User: The target is a MarR family DNA-binding transcriptional regulator from Caulobacter.

Target sequence: MIDAAERKEPMGEDVSLGGLETTVGFLLRLAQVAVFKDLLAGLKPFDLRVTDLSVLLVIEATPGLQQRAIGEVLRIQRPNLVTIIDQLEARGLVRRGSVPGDRRAYALSLTTEGEALLQKAKVAHDQHGRKVLDALGDFETERMLAALRRIAAL

Starting minibinder: SDSDEELIAFLEDRAAEGPPEGPAEFAELLRRAADVAPPDDERLRALLRELADGVEAGTLTASLTNAFFDYLDETGRDDLFAFFAFYAYFY

Backbone model:
């Protein structure tokens, strides 16, 4: 069991992490928290959850995309995806349209207001991404991304 | 504390079972987390229950999720923050 009590018993202020500072898993957890905090801060002005942003980006990239395809791409379960899209539609950001030849399907597109909001949110999202990459200093971005993809393939 | 250890153990056991299969299961996860959370952290317990209600009803908002993550950040709960940040990509 690893918990708040695992906030290691004090061994003194000079305590060595015993090699933890070089383990990949420990560093990935620290990095994930820092990156996610910055992402949330960037999205607050737009009243968007991370899932809201993800859905809007996918719709922008493929206008007319069917709702079920969005859930498959983002790995969002259908009942939850329906509520996300209902909320975005109620905010006037997304509209549902019919799909020729399939009366049970919805094609999704951004409204003019949705496009305007998303463009502002993308500026904040881009600033977030640059902040993360700037933390790498001289380290080559493509090498970091490749390494993370290889780890993710385990 | 014993209650905090119980919360972490519960979350670790659930993580080993794989992600919830949908909103109802995630809402139950959140409610059970609230039930085993330290009784003296009434704010944490209340936030977990509000999240569960929002997930179940399909009314979860950015305001509520931000309040939750802000609370975890301000109280130094990076362990809980990391756990629940994963689900923010799906809910």
């Amino acid at each position: 069991m690893i918990d708040a009590a695992e906030r290691k018993e004090p061994m003194g202020e000079d305590v060595s992490l015993g090699g933890l500072e070089t383990t990949v898993g420990f560093l990935l957890r620290l990095a994930q928290v820092a990156v996610f905090k910055d992402l949330l801060a960037g999205l607050k002005p737009f009243d968007l959850r991370v899932t809201d942003l993800s859905v809007l980006l996918v719709i922008e990239a493929t206008p007319g995309l069917q709702q079920r395809a969005i859930g498959e791409v983002l790995r969002i379960q259908r009942p939850n995806l329906v509520t996300i899209i209902d909320q975005l539609e109620a905010r006037g950001l997304v509209r549902r349209g019919s799909v020729p030849g399939d009366r049970r399907a919805y094609a999704l597109s951004l409204t003019t207001e949705g496009e305007a909001l998303l463009q502002k949110a993308k500026v904040a999202h881009d600033q977030h991404g640059r902040k993360v990459l700037d933390a790498l200093g001289d380290f080559e971005t493509e090498r970091m991304l490749a390494a993370l993809r290889r780890i993710a393939a385990l | 504390s014993d209650s905090d250890e119980e919360l972490i153990a519960f979350l670790e056991d659930r993580a080993a079972e794989g992600p919830p299969e949908g909103p109802a299961e995630f809402a139950e996860l959140l409610r059970r987390a609230a039930d085993v959370a330290p009784p003296d952290d009434e704010r944490l317990r209340a936030l977990l229950r509000e999240l569960a209600d929002g997930v179940e009803a399909g009314t979860l908002t950015a305001s509520l999720t931000n309040a939750f993550f802000d609370y975890l950040d301000e109280t130094g709960r990076d362990d809980l923050f990391a756990f629940f940040a994963f689900y923010a990509y799906f809910y």

Expert: All structures and binding outcomes here are predicted, not measured.

User: Binder Y89 rests against target F36 and V50. Is Y89F a predicted gain-of-affinity edit?

Expert: No, predicted affinity is essentially unchanged, so the starting design remains the running best. F89 keeps both contacts, suggesting that the tyrosine hydroxyl adds little.

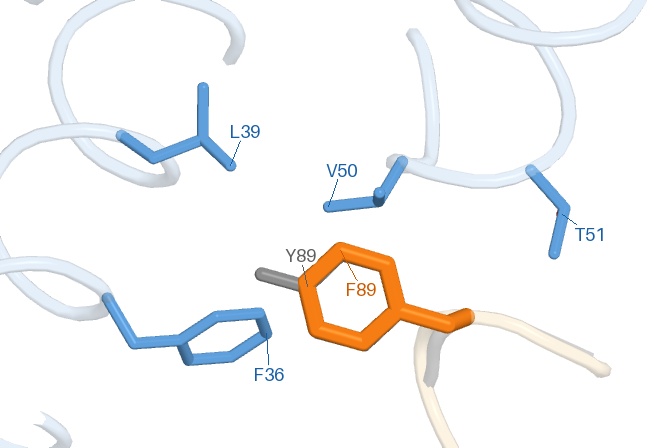
Y89F near target F36 and V50, with the old side chain gray, the new one orange and target residues blue. Dashes in these pictures mark polar contacts in a single prediction; a bond that most other predictions lack is treated as absent in the text.

User: A62, in binder helix 4, nestles against target loop residues D47, L48 and R49. Is my colleague right to expect A62E to bind more poorly than the running best?

Expert: Yes, predicted binding is far poorer, with no reliable docked arrangement. Glutamate probably crowds this spot and may be repelled by target D47.

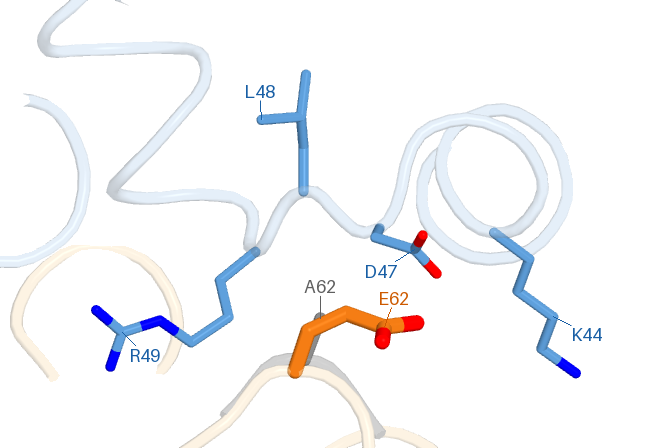
A62E beside target D47, L48 and R49.

User: Binder loop residue G76 has no lasting target contact. Does G76Y weaken predicted binding?

Expert: Yes, greatly. Tyrosine makes no lasting contact either, so contacts don't explain the drop. The loop may need a backbone shape that glycine adopts more easily.

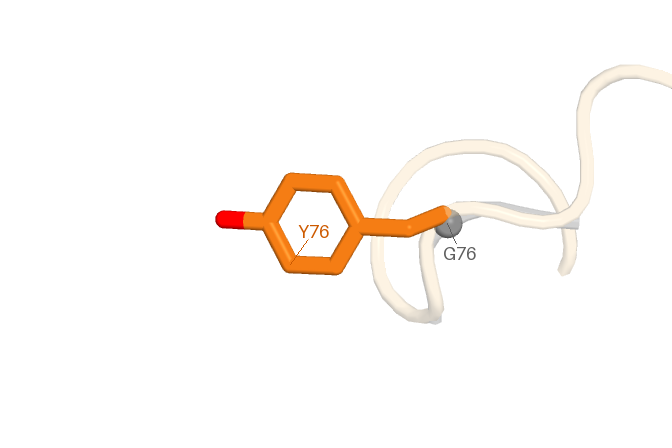
G76Y, with no target residue near enough to draw.

User: N66, in binder helix 4, lies against target K44. What is the expected affinity change for N66L?

Expert: A decrease. Yet leucine reaches target L40 and D47 as well as K44, and hydrogen bonds appear from binder S63 to target D47 and from the binder's D79 backbone to target R29. These added contacts leave the loss unexplained.

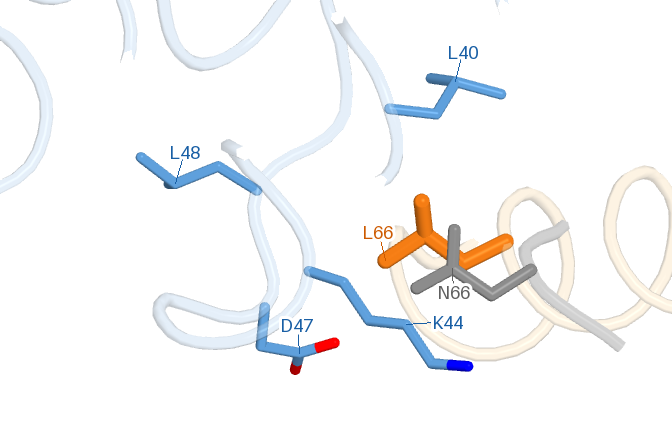
N66L among target L40, K44 and D47.

User: A9, in binder helix 1, has no stable partner on the target. Might you tell me if A9V makes a weaker binder in the predictions?

Expert: Not weaker, just about equivalent. Valine also stays out of the interface, which probably explains why it is tolerated.

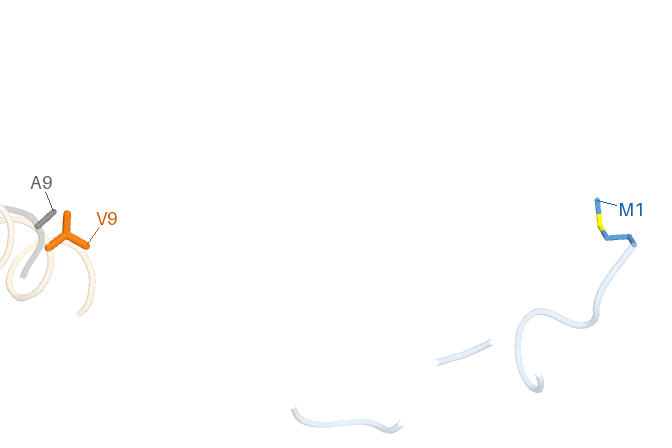
A9V with target M1.

User: In a binder loop, L60 makes a backbone hydrogen bond to target Q87, and T61 grazes target R49. Is L60Q/T61Y predicted to gain affinity?

Expert: No, it reduces predicted affinity. The backbone of Q60 bonds to target R49 instead of Q87, while Y61 still only brushes R49. The loop may sit less favorably, but neither edit can be blamed alone.

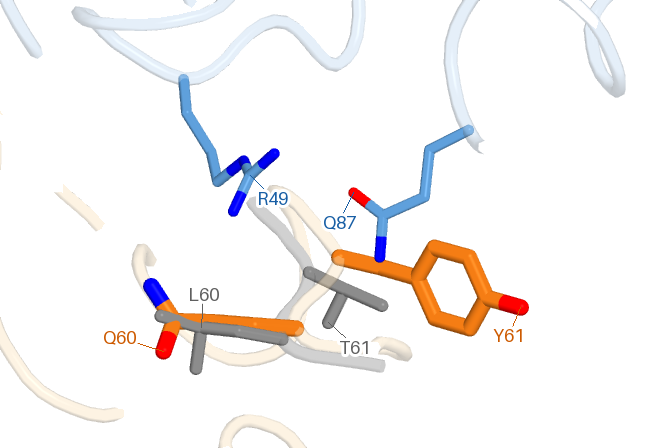
L60Q/T61Y near target R49 and Q87.

User: A88, in binder helix 5, touches target F36. My colleague expects the A88E mutant to bind more poorly than the running best. Do you agree?

Expert: Yes, the prediction supports your colleague. The binder shifts, and E88 meets target I76, Q77 and N80, hydrogen bonding to N80 and the Q77 backbone. Binder Y89 leaves target F36 and V50 for R49 and N80. The new polar contacts probably fail to repay the lost hydrophobic ones.

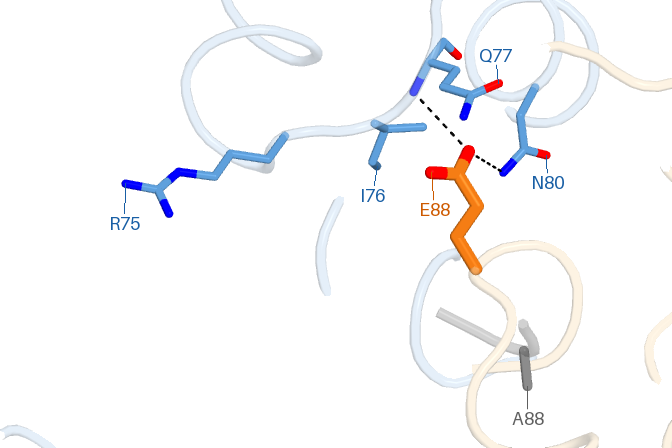
A88E near target I76, Q77 and N80, with the old binder overlaid on the new pose.

User: F69, in binder helix 4, presses against target F36 and L40, and binder A88 also meets F36. Does F69I/A88T weaken modelled binding?

Expert: Yes, it does. I69 keeps target L40, while T88 touches target L40 and V50 and forms a backbone-to-backbone hydrogen bond with target T51. Both lose target F36, a plausible cause, though their effects can't be separated.

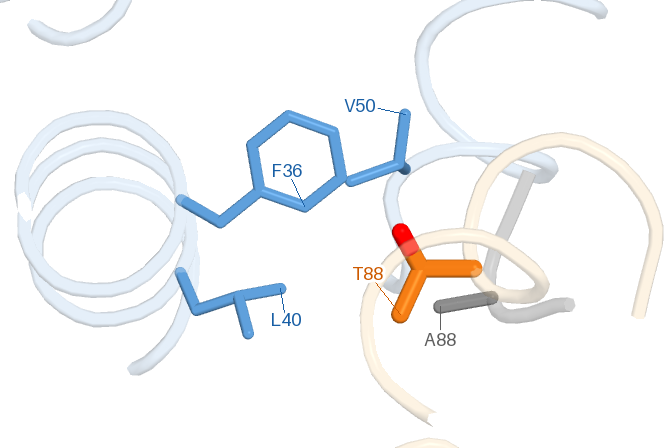
A88T beside target F36, L40 and V50.

User: Binder E12, in helix 1, lacks a regular target contact, while N66 touches target K44. What affinity change is expected for E12Y/N66E?

Expert: A decrease. Y12 finds no partner, and E66 touches target K44 without forming a salt bridge. Opposite charges don't guarantee a gain, and the contacts don't reveal which edit hurts.

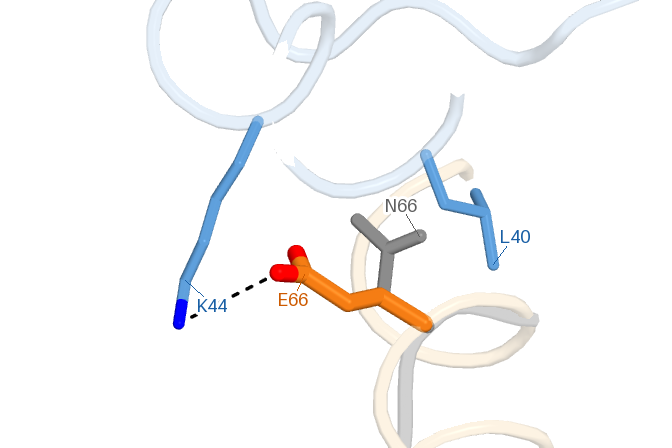
N66E next to target L40 and K44.

User: Back to binder A62, against target D47, L48 and R49. I wonder whether A62H makes a weaker binder in the predictions.

Expert: Yes, a much weaker one, with no dependable placement on the target. Histidine and glutamate both fare badly here, which suggests that size matters more than charge.

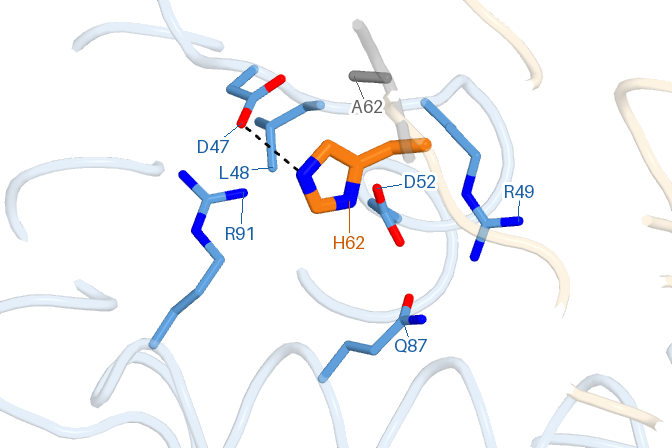
A62H with target D47, L48, R49 and D52.

User: D4 and E5, in binder helix 1, make no persistent target contacts. Does D4L/E5L raise predicted affinity?

Expert: No, it stays about level. Neither leucine engages the target. A salt bridge appears between binder D79 and target R29, without evident benefit.

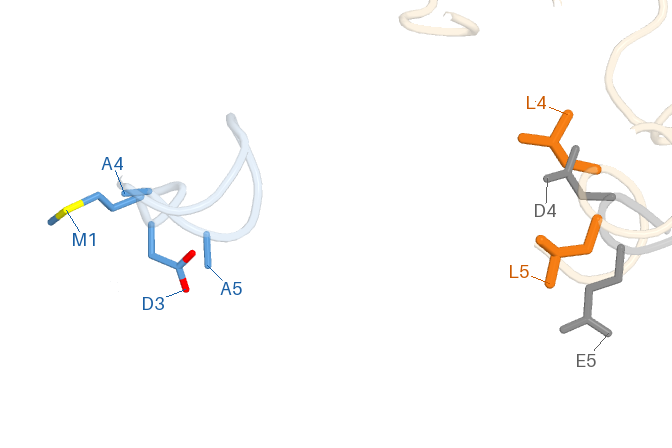
D4L/E5L near target M1, D3, A4 and A5.

User: D78, in binder helix 5, skims target R29, V33 and K37. Would D78N bind more poorly, as my colleague predicts?

Expert: No, computed binding is comparable, and the starting design is still the running best. N78 brushes target R29 and V33, so the charge seems dispensable at this edge.

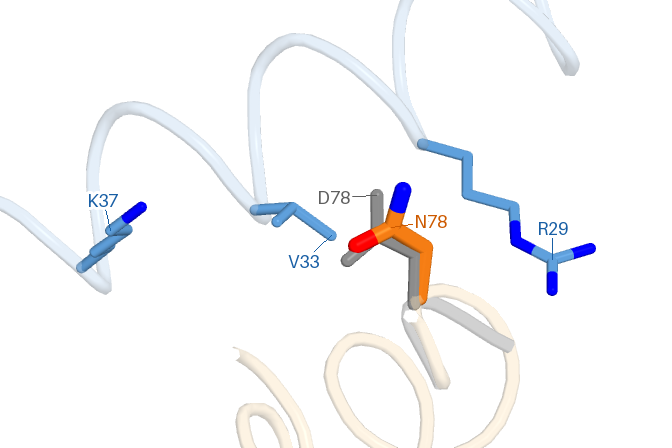
D78N beside target R29, V33 and K37.

User: Binder loop residue E21 grazes target Q77, and binder Y89 rests on target F36 and V50. Does E21L/Y89Q weaken predicted binding?

Expert: No, it strengthens it, and this mutant becomes the running best. L21 lightly touches target Q77 and N80, and Q89 only skims target T51 and I76. Such faint contacts don't explain the gain. Shedding a charge or a bulky ring might help, but neither edit is tested alone.

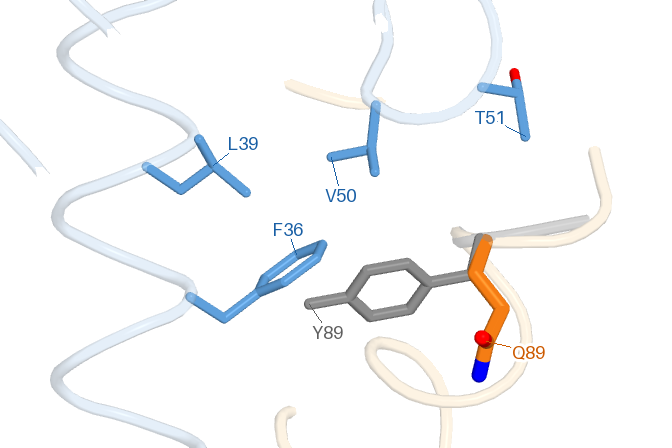
Y89Q with target F36, V50 and T51.

User: With E21L/Y89Q carried forward, binder A62 still meets target D47, L48 and R49. Terminal Y91 touches target N80 and makes a backbone hydrogen bond to R49. What is the expected affinity change for A62P/Y91F?

Expert: A large decrease, with no trustworthy bound structure. Proline may distort helix 4 or crowd the target loop, in keeping with the other A62 edits, although Y91F could contribute.

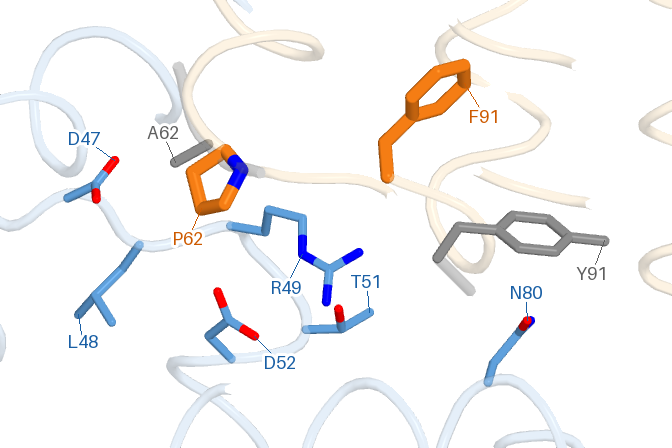
A62P/Y91F near target D47, L48, R49 and N80.

User: Binder L60 makes backbone hydrogen bonds to target R49 and Q87, and binder F69 covers target F36 and L40. Could you tell me if L60F/F69Q is predicted to be a weaker binder?

Expert: Yes, far weaker, and its position on the target becomes uncertain. Polar glutamine probably suits that hydrophobic patch poorly, but L60F may share the blame.

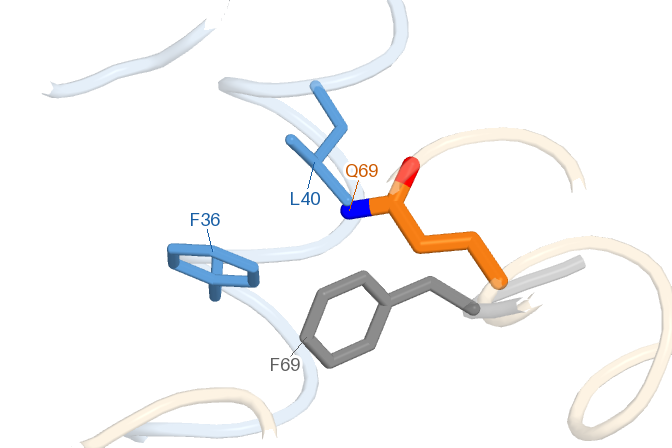
F69Q beside target F36 and L40, with the mutant overlaid on the earlier design's pose.

User: Binder N66 touches target K44, while F81, in helix 5, lies against target V33, F36 and K37. Does N66W/F81V bring a predicted affinity gain?

Expert: No, it is about unchanged, so the pair is not kept. W66 spans target L40, K44 and D47, V81 retains the old partners, and binder D78 gains a salt bridge to target K37. The edits may each be neutral or may cancel out.

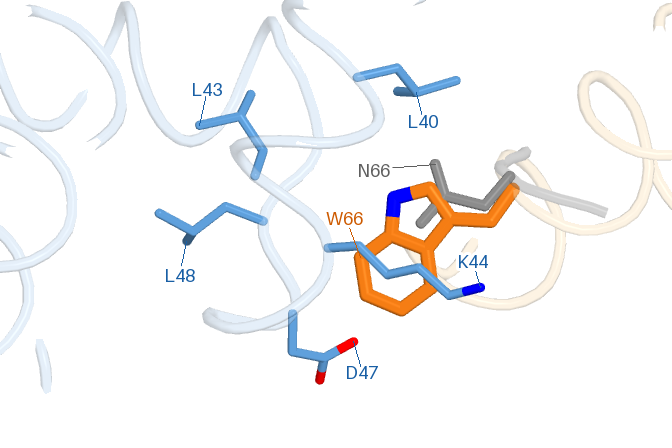
N66W among target L40, K44 and D47.

User: D73, in binder helix 4, forms a salt bridge with target K37. F90, in helix 5, leans on target R75 and makes a backbone hydrogen bond to target N80. My colleague expects poorer binding from D73F/F90M. What is your opinion?

Expert: Your colleague matches the prediction, which is far poorer and gives no convincing complex. Phenylalanine cannot form the salt bridge, and methionine lacks a flat ring to lay against arginine. Either loss could be responsible.

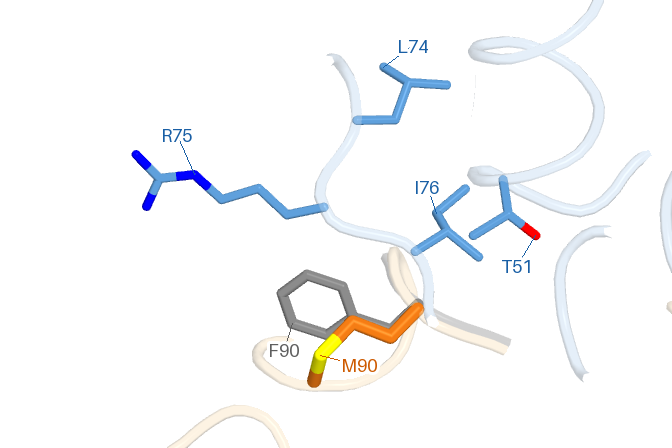
F90M near target L74, R75 and I76.

User: Binder F81 contacts target V33, F36 and K37. Does F81M weaken predicted binding?

Expert: No, it strengthens it, and the edit is kept. M81 holds the same partners. Elsewhere, binder P20 gains contact with target R75 and binder Y91 adds a backbone hydrogen bond to target T51, while binder A62 loses target R49. Flexible methionine may let the binder settle more comfortably while keeping this patch covered.

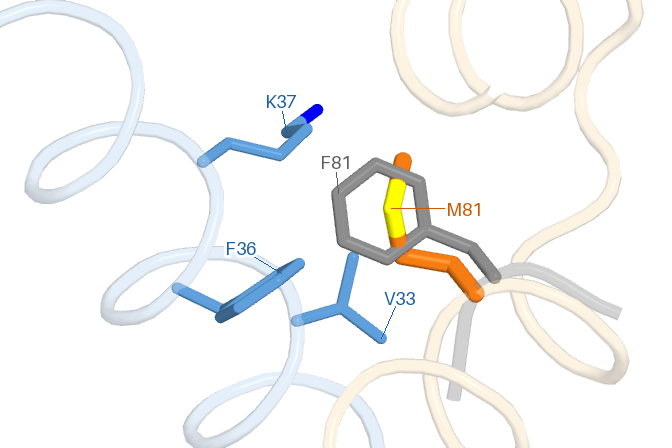
F81M against target V33, F36 and K37.

User: Which design is best overall?

Expert: The E21L/F81M/Y89Q mutant, which is predicted to bind far better than the start and has a confidently modelled interface.

Its sequence: SDSDEELIAFLEDRAAEGPPLGPAEFAELLRRAADVAPPDDERLRALLRELADGVEAGTLTASLTNAFFDYLDETGRDDLMAFFAFYAQFY

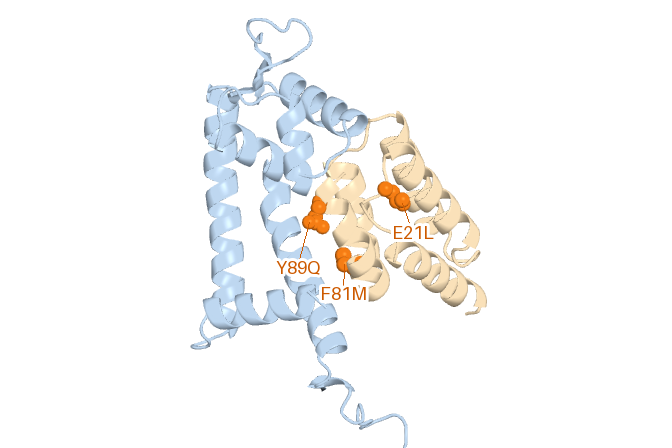
The whole final complex, with the target pale blue, the binder pale orange and side chains that differ from the start as orange spheres.

User: What does this target want from a binder?

Expert: The predictions favor nonpolar cover for the target helix bearing V33, F36 and L40. The binder supplies it with an aromatic ring at 69, flexible methionine at 81 and small alanines at 85 and 88. Alongside, acidic binder residues D70 and D73 pair with target K44 and K37, and a small side chain at 62 fits against target D47 and L48. Binder F90 rests on target R75, while the backbones of binder residues 60, 90 and 91 hydrogen bond to target Q87, N80, R49 and T51. Binder position 89 needs no ring, at least when glutamine there accompanies L21.

The predictions disfavor enlarging binder A62, putting tyrosine in place of G76, leucine at 66 or glutamate at 88. Mutants that replace F69, or D73 and F90 together, also fare worse, though that evidence comes only from paired edits. Extra contacts alone are a poor guide to predicted affinity.